Redesigning a nanobody against the nucleic-acid-binding face of CspA

The target was the cold shock-like protein CspA, a small bacterial protein that binds RNA and single-stranded DNA. The site posed a mixed chemical problem. Aromatic residues (Trp8, Phe15, Phe17, Phe28, His30) lay exposed on its strands, lysines (Lys7, Lys13, Lys57, Lys59) surrounded them, and Glu25 and Asp26 formed a small acidic patch on a loop. A binder had to cover greasy rings while also satisfying charges of both signs. The binder was a nanobody whose three loops (CDR1, CDR2, CDR3) shared this surface. All structures and outcomes below were computed, and no experiment stands behind them.

Target sequence: MATGTVKWFNDSKGFGFITPDDGSEDLFAHFSAINMNGFKTLKEGEKVSFEVTQGPKGKQASNIQRA

Starting nanobody: QVQLVESGGALVQPGGSLRLSCAASGFTSGYYEERWYRQAPGKEREWVAGMLIFDGEISYEDSVKGRFTISRDDARNTVYLQMNSLKPEDTAVYYCNVLSRREYWGQGTQVTVSS

In the starting model, CDR1 lay near the target's Lys13, Phe28 and Lys57, CDR2 near Phe15, Phe28 and His30, and CDR3 near Trp8, Phe17 and the acidic patch. The starting design was the first running best.

1. The first variant carried one change in CDR3, Arg101 to Asn. Arg101 had packed against the target's Phe17 and Asp26, formed a salt bridge with Glu25, and made hydrogen bonds to the backbone of Asp26 and, through its own backbone, to Lys7. The result was a predicted gain, and Asn101 joined the running best. Asn101 still packed on Phe17 and Asp26, hydrogen-bonded to Asp26, and added a backbone hydrogen bond to Trp8. The compact, neutral amide probably suited this mixed spot better than a long charged chain, even without the salt bridge.

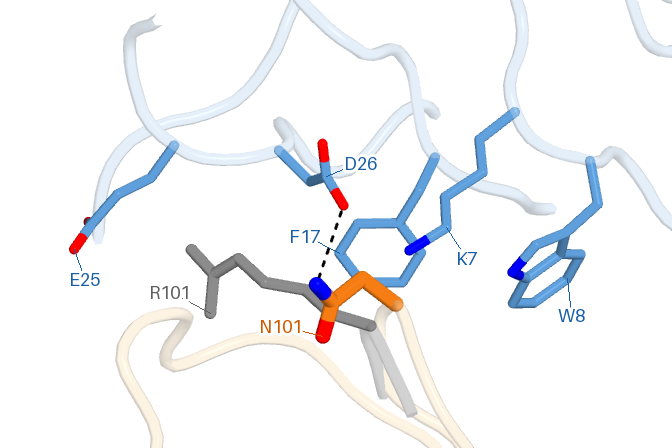
Arg101 to Asn near the target's Lys7, Trp8, Phe17, Glu25 and Asp26, with the old side chain gray, the new one orange and target residues blue. Only one of the repeated predictions is pictured each time, with dashes for its possible hydrogen bonds; the text goes by what most predictions agree on, which may be fewer bonds.

2. Three changes came together: Tyr31 to Val in CDR1, Phe54 to Met in CDR2, and Asn101 to Ile in CDR3. Tyr31 had packed on Phe28, Lys57, Gly58 and Gln60 and hydrogen-bonded to the backbone of Lys57; Phe54 had covered Phe28 and His30; Asn101 had served Lys7, Trp8, Phe17 and Asp26. Predicted affinity decreased greatly, so the running best stood. The model gave no trustworthy placement for the new side chains. Two aromatic rings and a polar amide were lost at once, a likely but unseparated cause.

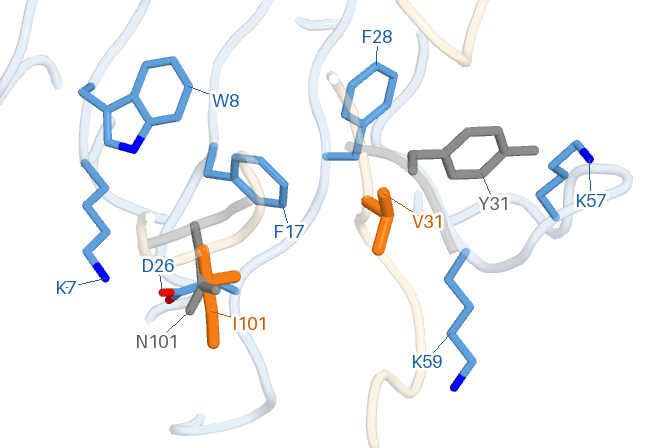
Tyr31 to Val and Asn101 to Ile, the variant laid onto the earlier design's pose, near Trp8, Asp26, Phe28 and Lys57 of the target.

3. This variant tested a single CDR1 change, Ser29 to Thr. Ser29 sat at the edge of the interface, just grazing the target's Phe17 and Phe28. There was a large predicted loss, and the change was dropped. No reliable pose emerged for Thr29. The slight contacts of the old serine do not explain so strong an effect.

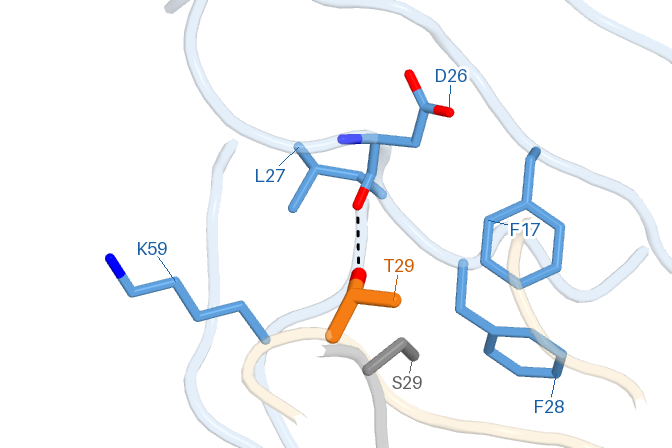
Ser29 to Thr near the target's Phe17, Asp26, Leu27, Phe28 and Lys59.

4. Next came Leu52 to Ile in CDR2, with Leu99 to Phe and Asn101 to Pro in CDR3. Leu52 had packed on Phe15 and Phe28, Leu99 on Trp8 and Phe15, and Asn101 had made its hydrogen bonds to Lys7, Trp8 and Asp26. Predicted affinity was much lower, and the running best was kept. None of the three new residues could be placed with confidence. Proline lacks both the amide side chain and a backbone N-H, which may have hurt, though the other two changes could share the blame.

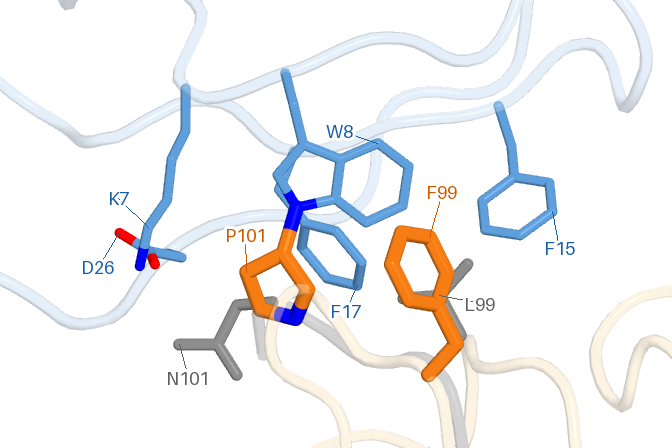
Asn101 to Pro and Leu99 to Phe near the target's Lys7, Trp8, Phe15, Phe17 and Asp26.

5. Two CDR1 changes followed, Glu33 to Leu and Arg35 to Gln. Glu33 had packed on Lys13 and Phe15 and formed a salt bridge with Lys13, while Arg35 had sat close to that same lysine, like charge near like. The variant suffered a large predicted loss and was set aside. Leu33 touched Lys13 alone, Gln35 made no lasting contact, and the whole pose moved, costing the contacts of Ile53 and Asp74 with the target's Lys57. Leucine could not replace the lost ionic pairing, a plausible part of the cause.

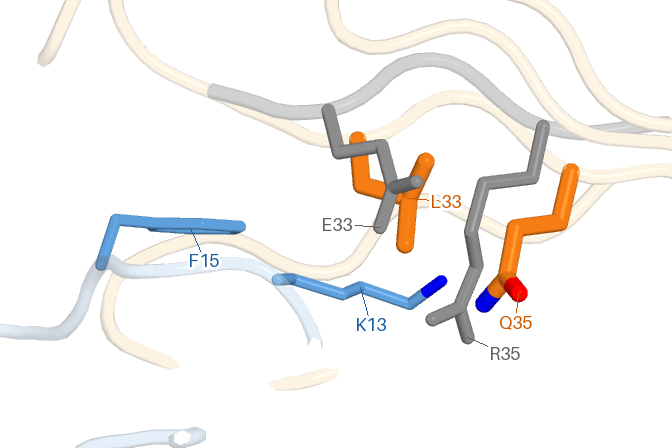
Glu33 to Leu and Arg35 to Gln near the target's Lys13 and Phe15.

6. Here Tyr31 became Arg and Glu33 became Lys in CDR1, while Leu99 became Val in CDR3. The old residues had covered Phe28 and Lys57 (Tyr31), paired with Lys13 (Glu33), and packed on Trp8 and Phe15 (Leu99). Predicted affinity fell sharply, leaving the running best unchanged. The model was unsure where any of the new side chains went. Two added positive charges facing a lysine-rich surface probably repelled it, although the trimmed Leu99 was not tested apart.

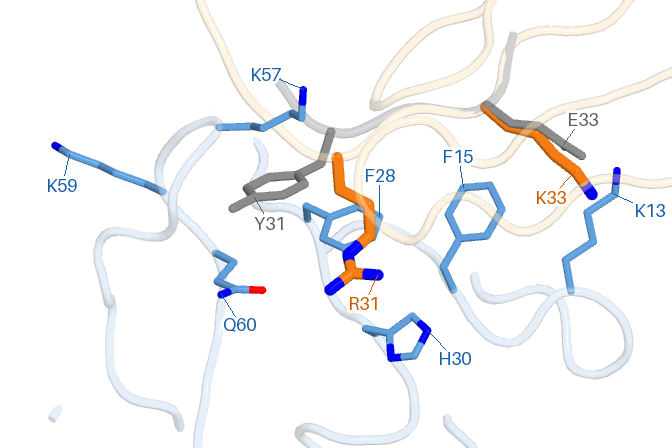
Tyr31 to Arg and Glu33 to Lys, the variant laid onto the earlier design's pose, near Lys13, Phe15, Phe28 and Lys57 of the target.

7. Position 29 was revisited with one change, Ser29 to Ala, which removed the hydroxyl from a residue that only brushed Phe17 and Phe28. Again the predicted loss was large, and serine stayed in the running best. Ala29 had no dependable pose. As with threonine, the listed contacts offer no explanation.

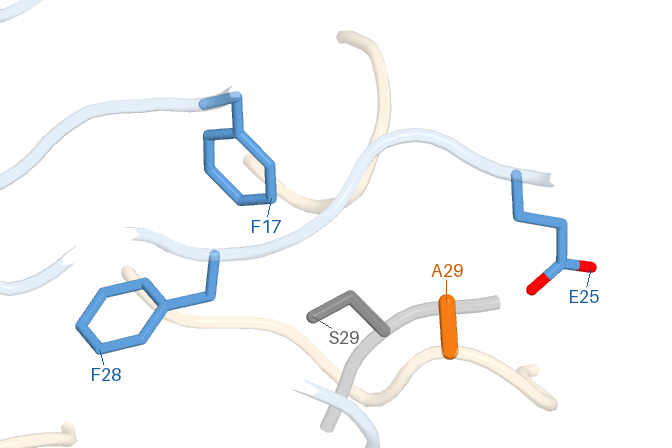
Ser29 to Ala near the target's Phe17, Glu25 and Phe28.

8. The next variant combined Ser29 to Gly and Tyr31 to Asn in CDR1 with Phe54 to Lys in CDR2. Ser29 had lightly met Phe17 and Phe28, Tyr31 had packed on Phe28, Lys57, Gly58 and Gln60, and Phe54 had covered Phe28 and His30. Predicted affinity was far lower, and nothing was carried forward. The new residues' positions were all uncertain. Losing two rings, one of them to a lysine, probably left the target's aromatic surface poorly covered.

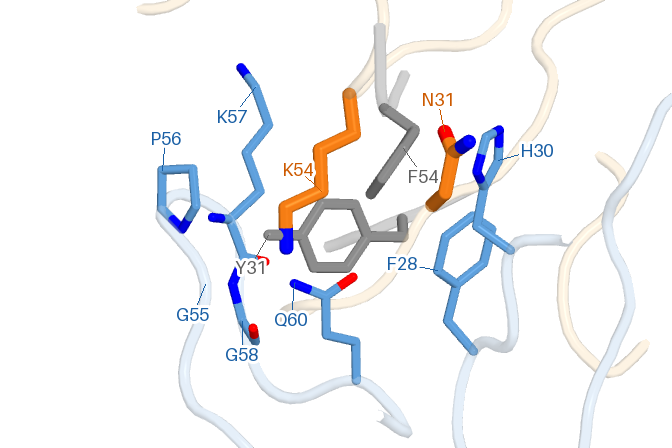
Tyr31 to Asn and Phe54 to Lys, the variant laid onto the earlier design's pose, near Phe28, His30, Lys57 and Gln60 of the target.

9. Two changes were paired, Ser29 to Leu in CDR1 and Asn101 to Lys in CDR3. Ser29 had made its glancing contacts with Phe17 and Phe28; Asn101 had bonded to Lys7, Trp8 and Asp26 and packed on Phe17. A large predicted loss followed, and the running best held. Neither replacement was placed convincingly. Lysine could in principle pair with the acidic patch, but Lys7 lies there too, so its charge may have been a mixed blessing.

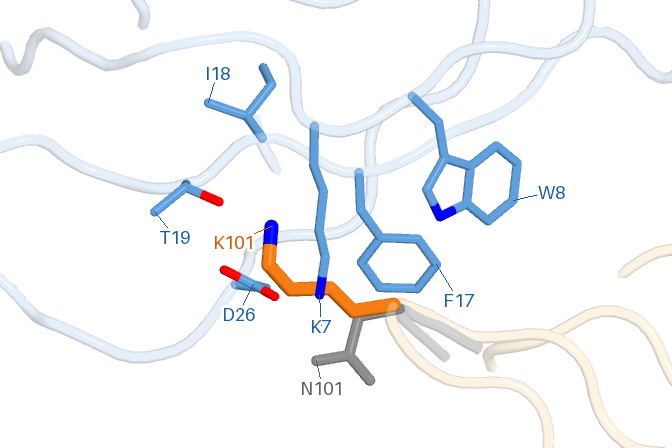
Asn101 to Lys, the variant laid onto the earlier design's pose, near Lys7, Trp8, Phe17 and Asp26 of the target.

10. Glu33 to Ile in CDR1 came with Asp55 to Glu in CDR2. Glu33 had held its salt bridge with Lys13 and packed on Phe15, while Asp55 had merely grazed His30. Predicted affinity dropped by a wide margin, so both changes were discarded. The model could not settle either new residue. Isoleucine, like leucine before it, had no charge to offer Lys13, which is the likelier problem.

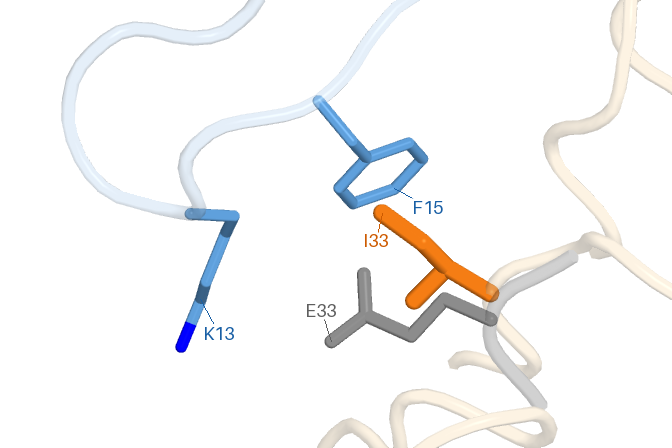
Glu33 to Ile near the target's Lys13 and Phe15.

11. A single CDR2 change, Phe54 to Asn, replaced the ring that had packed on Phe28 and His30. It brought a large predicted loss, and Phe54 remained. No firm pose was found for Asn54. With nothing else altered, the loss belonged to this position, and a small polar group was probably a poor cover for two aromatic neighbors.

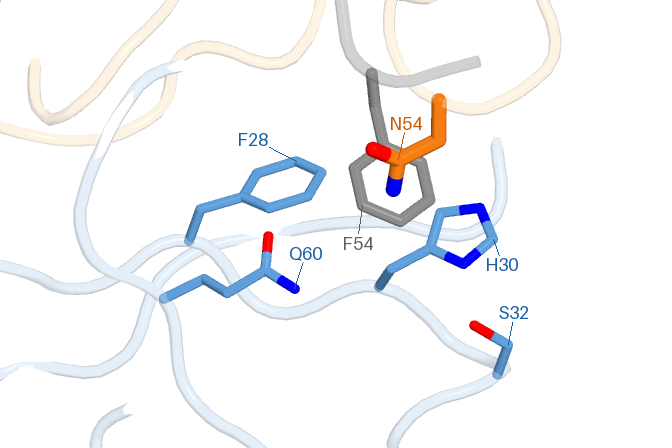
Phe54 to Asn near the target's Phe28, His30, Ser32 and Gln60.

12. This variant joined Thr28 to Tyr in CDR1 with Ile53 to Glu in CDR2. Thr28 had packed on Glu25, and Ile53 on Lys57. Predicted affinity decreased, by less than in the preceding variant, and the running best did not change. Glu53 did form a salt bridge with Lys57, but Tyr28 kept no steady contact and Asn101 lost its backbone hydrogen bond to Trp8. The new ion pair apparently did not repay those losses.

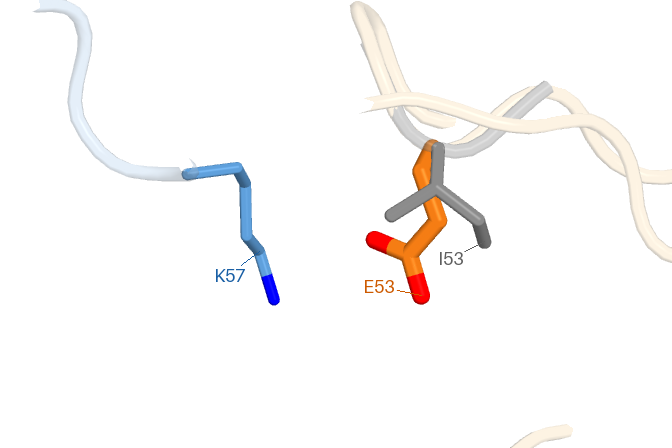
Ile53 to Glu near the target's Lys57.

13. Two neighboring CDR1 changes were made, Thr28 to Asn and Gly30 to Leu. Thr28 had packed on Glu25, and Gly30 had shared a backbone-to-backbone hydrogen bond with Lys57. This time predicted affinity increased, and both changes entered the running best. Asn28 added a hydrogen bond to Glu25, and Leu30 kept the backbone bond. A polar group facing an acid is a sensible source of the gain, but leucine's share was not isolated.

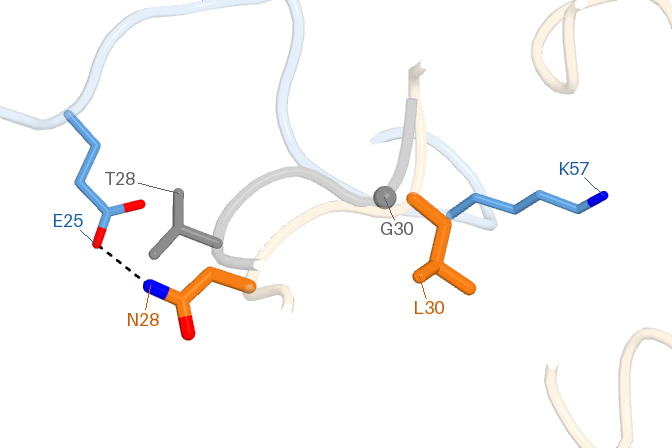
Thr28 to Asn and Gly30 to Leu near the target's Glu25 and Lys57.

14. Phe54 to Trp in CDR2 was joined by Ser100 to Met in CDR3. Phe54 had packed on Phe28 and His30; Ser100 had hardly met Trp8 and Phe17. The variant showed a predicted gain and became the running best. Trp54 reached Phe15 as well as Phe28 and His30 and made a backbone hydrogen bond to Lys57, while Met100 packed on Phe17. More nonpolar cover over the target's rings probably helped, with credit shared between the two.

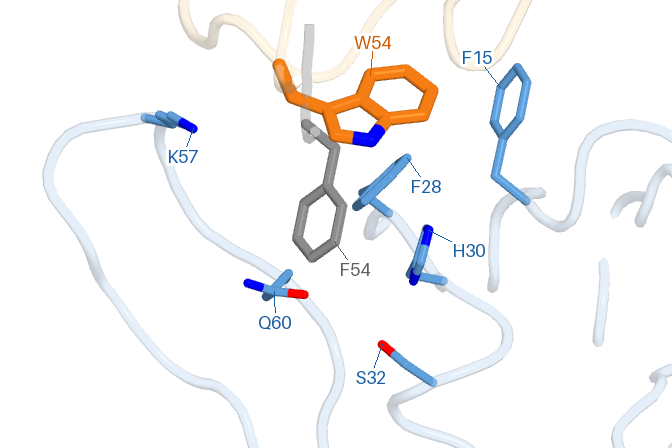
Phe54 to Trp near the target's Phe15, Phe28, His30 and Lys57.

15. Tyr31 to Arg and Arg35 to Glu in CDR1 were combined with Asn101 to Val in CDR3. Tyr31 now packed on Phe28, Lys57, Gly58, Lys59 and Gln60 and hydrogen-bonded to Gln60; Arg35 stood close to Lys13; Asn101 held Lys7, Trp8 and Asp26. Predicted affinity was far lower, and all three changes were rejected. Their poses could not be trusted. Arginine among the target's lysines and valine beside Asp26 were both poor chemical matches, though their effects cannot be divided.

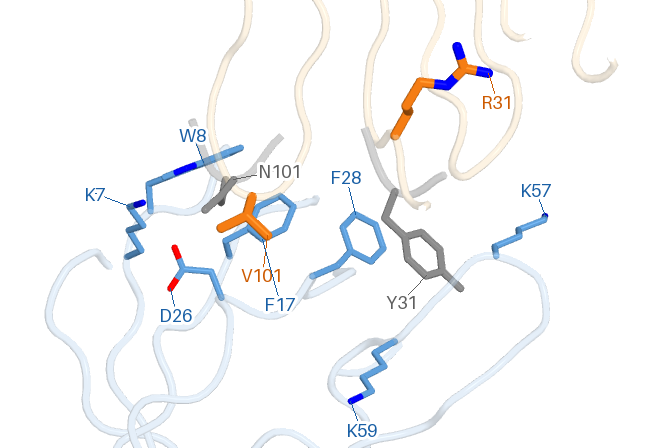
Asn101 to Val and Tyr31 to Arg, the variant laid onto the earlier design's pose, near Trp8, Asp26, Phe28 and Lys57 of the target.

16. The changes were Asn28 to Gln in CDR1 and Trp54 to Tyr in CDR2. Asn28 had hydrogen-bonded to Glu25, and Trp54 had packed on Phe15, Phe28 and His30 with a backbone bond to Lys57. A large predicted loss resulted, so Asn28 and Trp54 stayed. Gln28 kept the bond to Glu25, but Tyr54 no longer reached Phe15 or bonded to Lys57. The smaller ring's reduced cover was the more likely weakness.

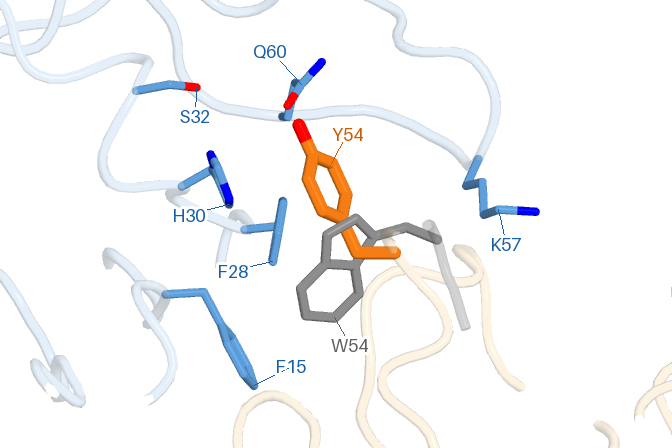
Trp54 to Tyr near the target's Phe15, Phe28, His30 and Lys57.

17. Asn28 to Thr and Glu33 to Trp in CDR1 were tried with Met100 to Phe in CDR3. Asn28 had bonded to Glu25, Glu33 had packed on Lys13 and paired with it, and Met100 had packed on Phe17. Predicted affinity was higher, and the three changes were carried forward. Thr28 kept a hydrogen bond to Glu25, Trp33 covered Lys13 and Phe15, and Phe100 stayed on Phe17. The binder's own Glu57 now formed a salt bridge with Lys13, which may have made up for the charge lost at position 33.

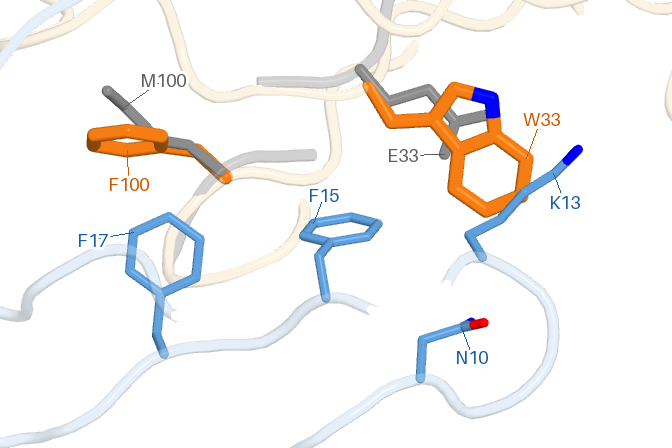
Glu33 to Trp and Met100 to Phe near the target's Asn10, Lys13, Phe15 and Phe17.

18. Trp54 to Phe in CDR2 was paired with Asn101 to Arg in CDR3, returning both positions to their starting residues. Trp54 had packed on Phe15, Phe28 and Lys57, and Asn101 had bonded to Lys7, Trp8 and Asp26. The predicted loss was large, and the running best was retained. Phe54 only skimmed His30 and Lys57. Arg101 regained the salt bridge with Glu25 but lost the bonds to Lys7 and Trp8, so the added charge probably did not offset the lost contacts.

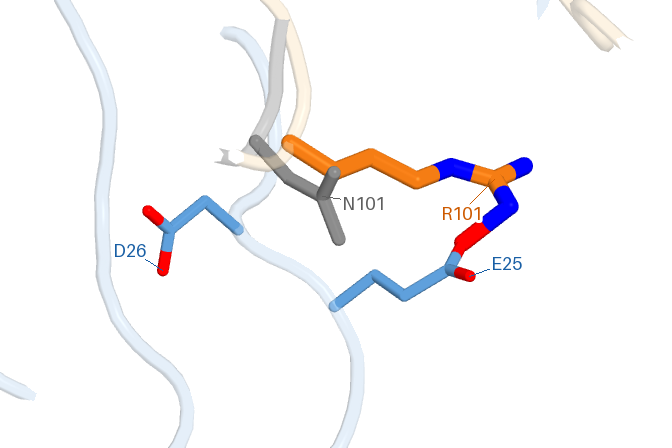
Asn101 to Arg, the old binder laid onto the new pose, near the target's Glu25 and Asp26.

The best design overall was therefore the variant from paragraph 17, with a predicted affinity far higher than the start's. It differed from the start by Leu30, Trp33, Trp54, Phe100 and Asn101; position 28 had returned to threonine.

Final nanobody: QVQLVESGGALVQPGGSLRLSCAASGFTSLYYWERWYRQAPGKEREWVAGMLIWDGEISYEDSVKGRFTISRDDARNTVYLQMNSLKPEDTAVYYCNVLFNREYWGQGTQVTVSS

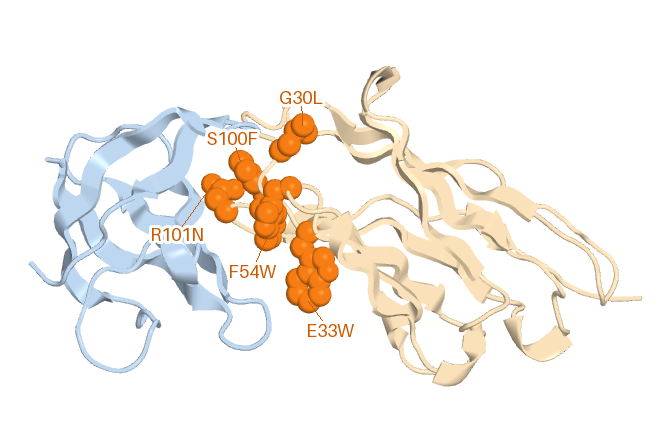
The whole final complex, with the target pale blue, the binder pale orange and the side chains that differ from the start shown as orange spheres.

What the predictions favored was broad aromatic cover with a few well-placed polar contacts. At position 54 they favored tryptophan over Phe28 and Phe15; asparagine failed there alone, and methionine, lysine, tyrosine and a return to phenylalanine each fell in company with other changes. Tyrosine at 31 spanned Phe28, Lys57 and Gln60, and every variant that replaced it lost heavily, though never as a lone change. Position 33 lay against Lys13 and Phe15. Glutamate served there at first and tryptophan later, with Glu57 pairing with Lys13, while leucine, isoleucine and lysine all appeared in losing variants. In CDR3, Leu99 was best left on Trp8 and Phe15, and a nonpolar residue at 100, finally phenylalanine, suited Phe17.

Asparagine at 101 was the clearest polar preference. It beat arginine in a direct comparison, and no variant that replaced it did better. At 28, a small polar residue, threonine or asparagine, was enough to meet Glu25. Serine at 29 was best left alone, for reasons the contacts do not show. The predictions advise against adding positive charge near the target's lysines, swapping interface rings for small or flexible chains, and trusting a new salt bridge to pay for lost packing or hydrogen bonds.